Shaping a minibinder against a cadherin domain of protocadherin-15

The binder covers an exposed strand edge on a cadherin domain of human protocadherin-15, together with an adjoining surface of nonpolar and polar side chains. No experiments inform this account: the structures and all effects on binding are computed predictions.

Target sequence: PQLMYSLEISEAMRVGAVLLNLQATDREGDSITYAIENGDPQRVFNLSETTGILTLGKALDRESTDRYILIITASDGRPDGTSTATVNIVVTDVNDNAPVF

Starting 69-residue binder: MSEELLAEAQKEIQEIAKRNKVAKAALPVLAGAGGAITKVTVRELSDDEVEVEIEFEDGATLRIRISES

The binder's third strand and tail pair with the target through backbone hydrogen bonds to Q2, M4, S6, E8 and S10. Its second helix rests against target L3, N21 and Q23. Each round modifies the current lead, initially this design, and its replacements are carried forward only if they improve on it.

Round 1 introduces R63E and E68K, with a predicted loss. Binder R63 forms a salt bridge with target E8, whereas glutamate keeps the backbone bond but brings like charges together. Since residue 68 touches target P1 either way, the reversal at 63 is the likelier cause.

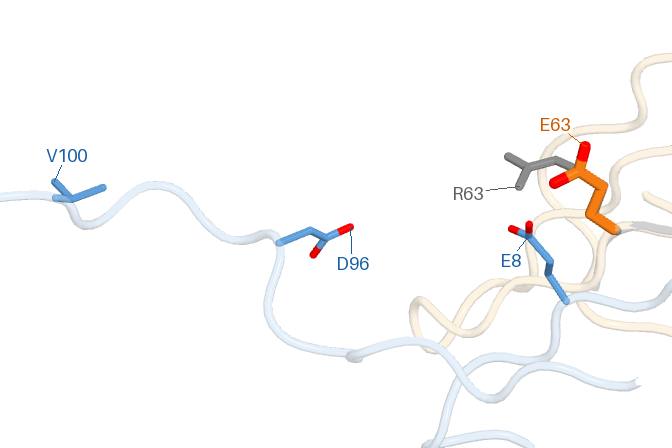
R63E near target E8, D96 and V100, with the old side chain gray, the new one orange and target residues blue. Only one of the repeated predictions is pictured each time, with dashes for its possible hydrogen bonds; the description keeps to bonds found in a majority of the models.

In round 2, F56Y and D58P leave predicted binding essentially unchanged. Either aromatic ring at 56 lies against target M13. Proline removes only glancing loop contacts with target A12 and R14, although binder T61 also loses a hydrogen bond to target S10.

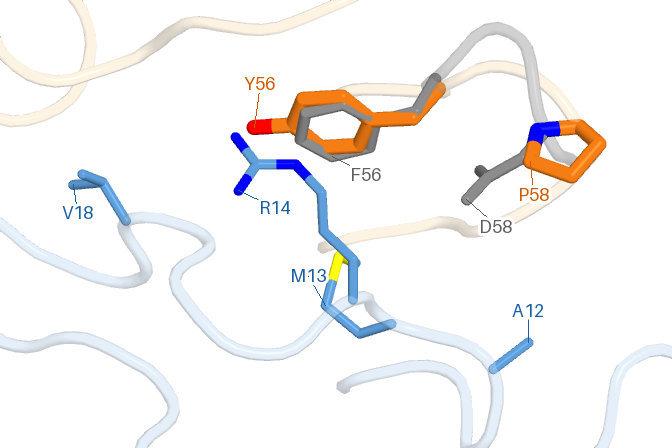
F56Y and D58P with target A12, M13, R14 and V18.

Round 3 pairs A60M with I64L and brings a large predicted loss. Methionine adds contact with target A12, and leucine with target Y5 and L20, but binder F56 leaves target M13 and binder T61 loses hydrogen bonds to target S10. The altered shapes may unsettle the strand's fit despite touching more surface.

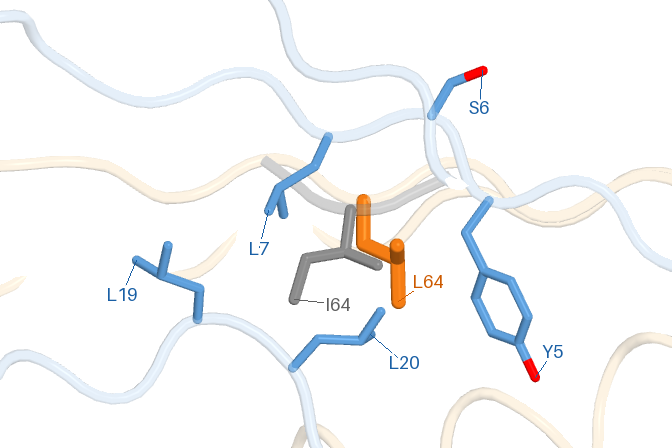
I64L among target Y5, S6, L7, L19 and L20.

S67R and S69N, in round 4, make no appreciable difference to predicted binding. Their backbone bonds to target M4 and Q2 survive, as suits interactions that need no particular side chain. Binder I66 gains contact with target L3, without evident benefit.

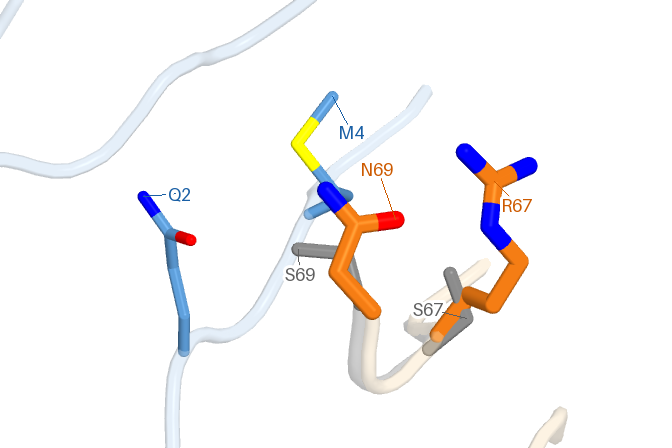
S67R and S69N beside target Q2 and M4.

Round 5 combines F56Y and S67R, and the design is predicted to bind more tightly, becoming the current lead. Tyrosine stays on target M13, while arginine adds packing against target M4, plausibly through its long aliphatic stem. Neither replacement helps in its earlier pairing, so neither can be credited alone.

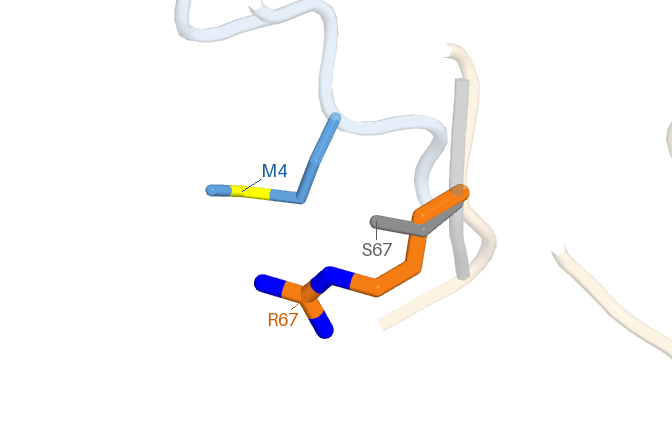
S67R beside target M4.

Q14R and G32A yield a predicted gain in round 6, and both are kept. Residue 14, in the first helix, makes no lasting target contact in either form. In the second helix, glycine only grazes target V18 and N21, whereas alanine rests on N21 and I53; binder V29 and I64 also settle against target L20. The added methyl group may fill a small space and steady the helix.

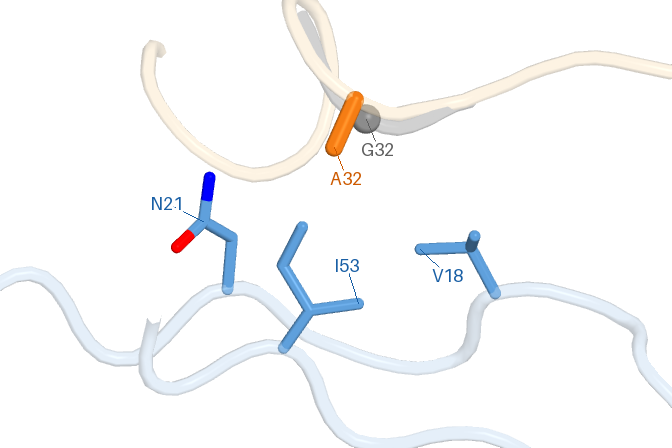
G32A with target V18, N21 and I53.

With P28R and E68A, the round 7 design is predicted to bind more weakly. Arginine retains the backbone bond to target N21 but gives up proline's contact with target Q23, and alanine merely brushes target P1, where glutamate has firmer contact. Either loosening could matter.

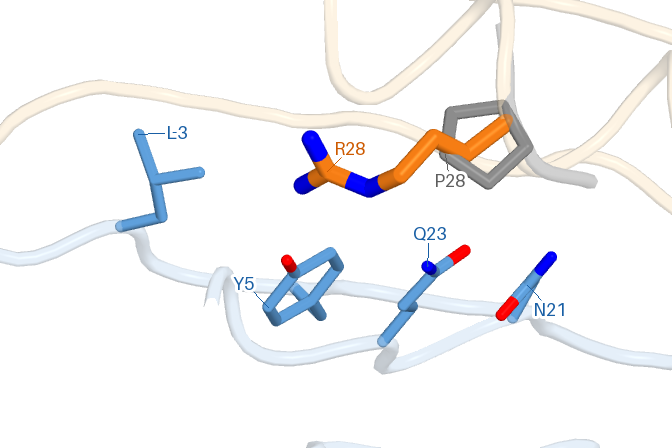
P28R near target L3, Y5, N21 and Q23.

Round 8 tests G59Q and S69W, producing a predicted loss. Glutamine gains only a faint touch on target N95. Tryptophan maintains backbone pairing with target Q2 but loses serine's additional hydrogen bond there and its contact with target M4, suggesting that the bulky ring fits this terminus poorly.

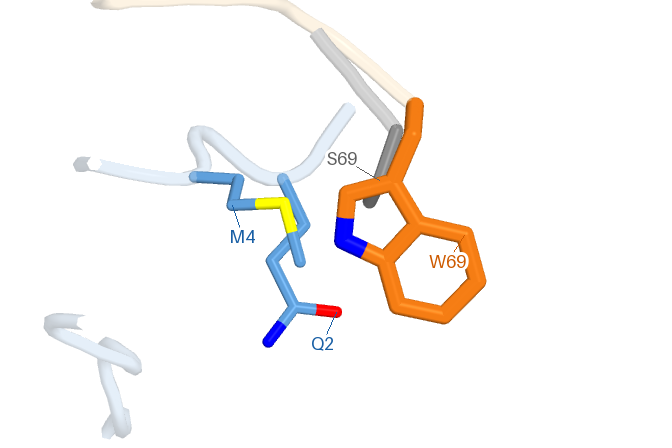
S69W beside target Q2 and M4.

Predicted binding holds steady with P28N and A36R in round 9. Asparagine stays on target N21 but leaves Q23, and loop residue 36 remains off the interface. Binder V29 also parts from target L20, so the contacts do not readily explain the tolerance.

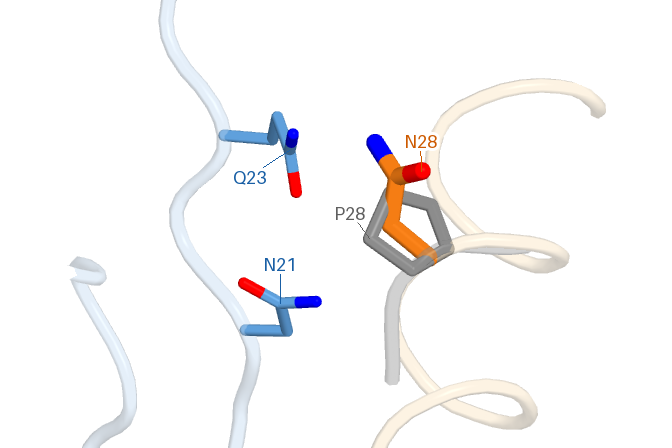
P28N beside target N21 and Q23.

Round 10, with P28V and R67E, gives a predicted loss. Valine preserves the contacts with target N21 and Q23, and glutamate the backbone bond to target M4. However, binder V29 and I64 both disengage from target L20, so the cost may lie in looser hydrophobic packing nearby.

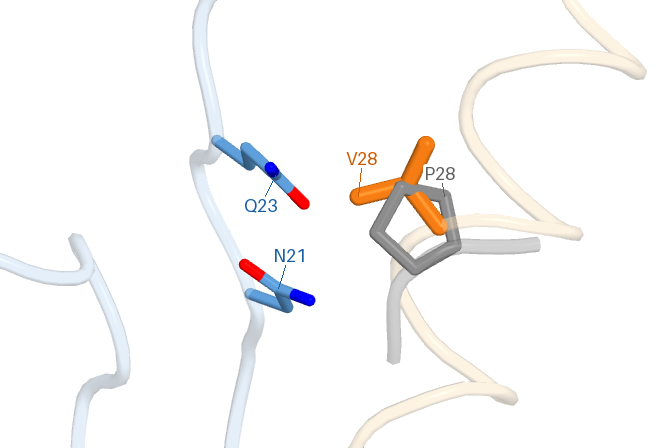
P28V beside target N21 and Q23.

A60Y and R65E cause a large predicted loss in round 11. Alanine sits against target M13, while the much larger tyrosine lies instead on target S10, A12 and V94. Glutamate at 65 forfeits arginine's salt bridge to target E8, and binder V29 leaves target L20. Bulk and charge may both contribute.

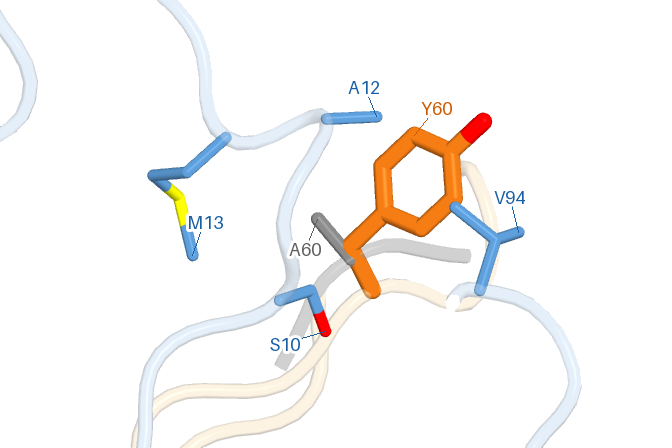
A60Y among target S10, A12, M13 and V94.

The round 12 design, carrying L62F and I64V, is predicted to bind far more weakly. Phenylalanine reaches beyond target L7 and L19 to I9 and M13, while the shorter valine keeps target L7 but loses L20. Binder P28 also loses its backbone bond to target N21, as though the reshaped core displaces the helix.

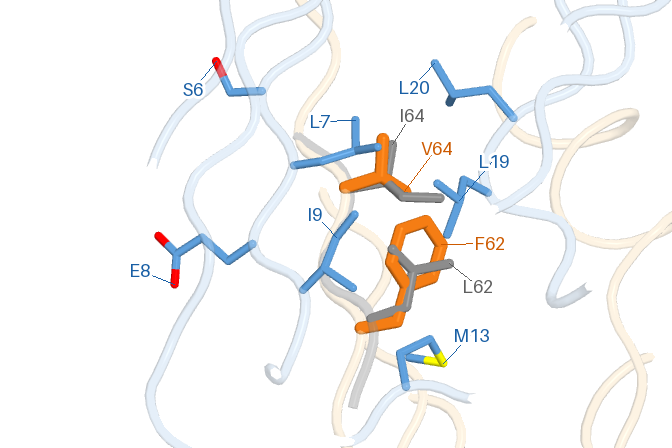
L62F and I64V with target L7, I9, M13, L19 and L20.

In round 13, A32Y and R67I lead to a large predicted loss. Isoleucine preserves backbone pairing with target M4. Tyrosine keeps target I53 but trades N21 for V18, and binder P28 loses its bond to target N21 as binder I64 leaves target L20. The ring is probably too large for alanine's place.

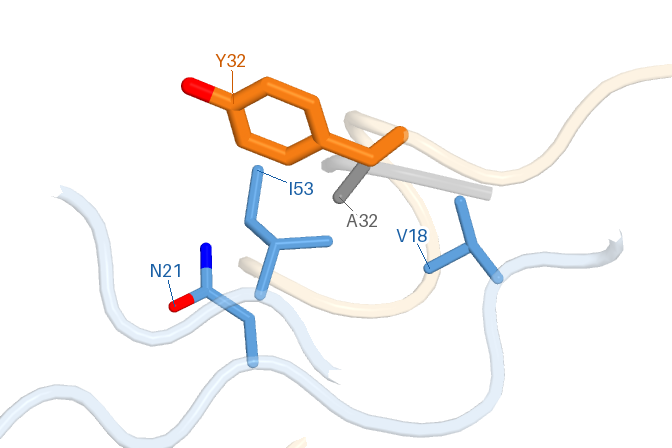
A32Y with target V18, N21 and I53.

Round 14 introduces M1S and V29T for a predicted gain, and both enter the current lead. Binder residue 1 has no stable target contact before or after. Threonine, similar in shape to valine, stays against target L20 and adds a hydrogen bond to the backbone of target N21. Supplying a hydroxyl without extra bulk is a likely explanation, although V29T is not tested alone.

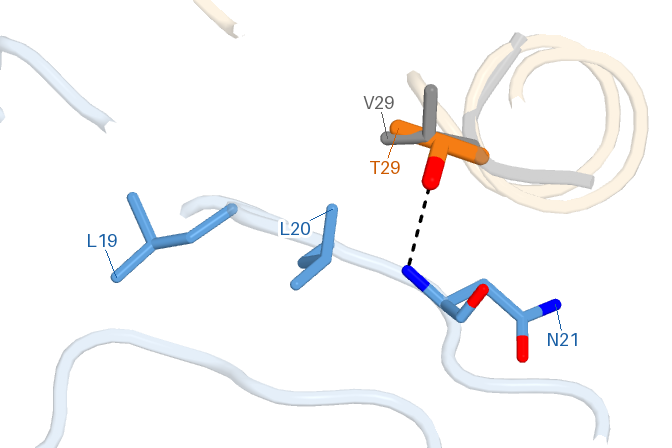
V29T beside target L19, L20 and N21.

R14Q and K21P are predicted to be roughly neutral in round 15. Neither position holds the target, although binder V22 loses contact with target L3. The tolerated return to glutamine suggests that G32A is the more important replacement in round 6.

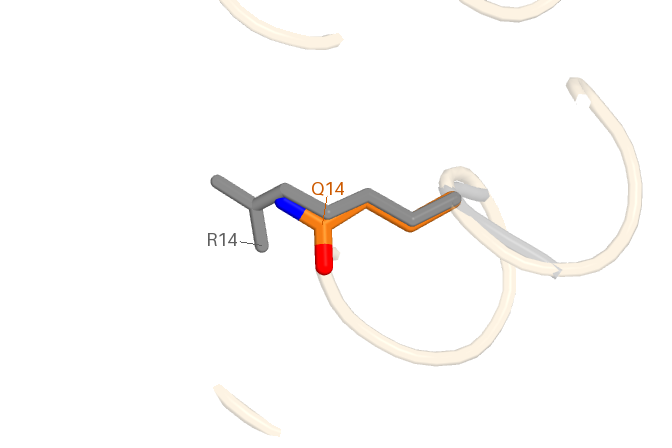
R14Q, with no target residue near enough to draw.

Round 16 joins P28N with L62Y, and a large predicted loss follows. Asparagine gains a hydrogen bond to target Q23, while tyrosine bonds to the backbone of target L19 and reaches I9 and M13. Yet binder A32 leaves target I53, and binder A60 shifts from target M13 to A12. Because P28N is tolerated in round 9, suspicion falls on crowding by the ring at 62.

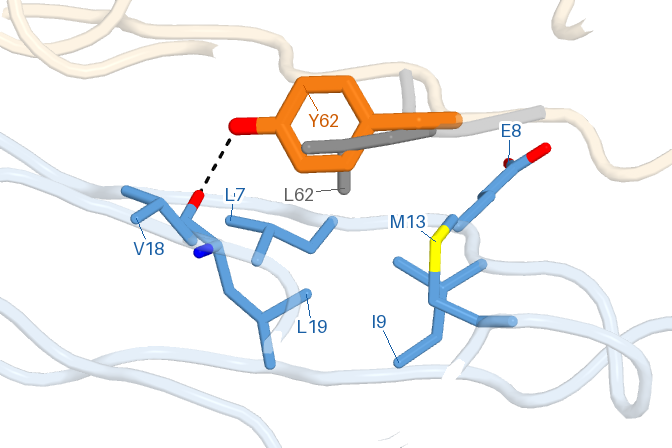
L62Y among target L7, I9, M13 and L19.

With A32S and R63V, round 17 shows little predicted change. Serine exchanges packing on target I53 for a hydrogen bond to target N21. Valine still touches target E8 but cannot form a salt bridge. The effects may offset each other, or removing this charge may cost less than reversing it.

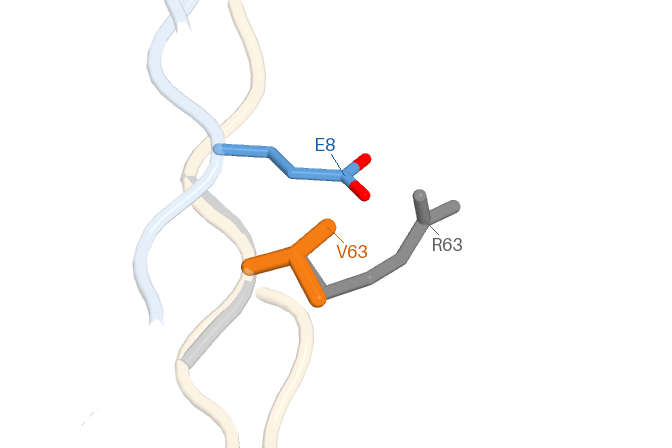
R63V beside target E8.

V22M and R67Y leave predicted binding about level in round 18. Methionine takes over valine's contact with target L3, and tyrosine stays on target M4 while adding a hydrogen bond to target S6. Any benefit may be cancelled as binder I66 leaves target L3 and binder S69 loses its additional bond to target Q2.

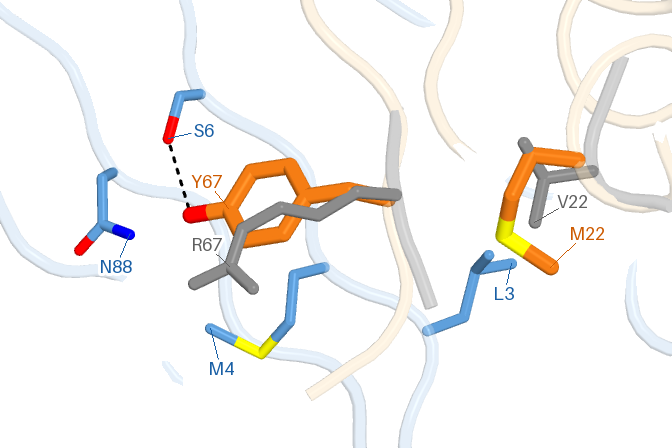
V22M and R67Y with target L3, M4, S6 and N88.

The best design is therefore that of round 14, which carries M1S, Q14R, V29T, G32A, F56Y and S67R. Its interface is modelled with confidence, and it is predicted to bind far more tightly than the starting design.

Final sequence: SSEELLAEAQKEIREIAKRNKVAKAALPTLAAAGGAITKVTVRELSDDEVEVEIEYEDGATLRIRIRES

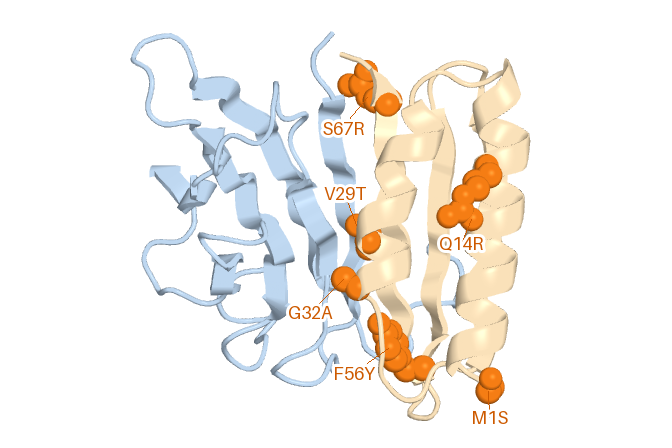
The final complex, with the target pale blue, the binder pale orange and side chains that differ from the start as orange spheres.

Against this target, the predictions favor backbone pairing along binder residues 61 to 69, supported by closely fitted aliphatic side chains: L62 on target L7 and L19, I64 on target L7 and L20, and I66 on target L3 and Y5. Target M13 suits alanine at binder position 60 and an aromatic ring at 56. Arginines at 63 and 65 complement target E8, although valine at 63 is tolerated in one pairing. Position 67 accepts several side chains, and a small polar residue suits 69.

On the binder's helix, the predictions favor proline at 28, threonine at 29 and a small residue at 32, lying close against target L20, N21, Q23 and I53. They disfavor acidic residues facing target E8 and bulky replacements at 32, 60, 62 or 69, with the caution that each is tested alongside another change. New contacts appear to be worth little when they disturb the existing fit of strand and helix.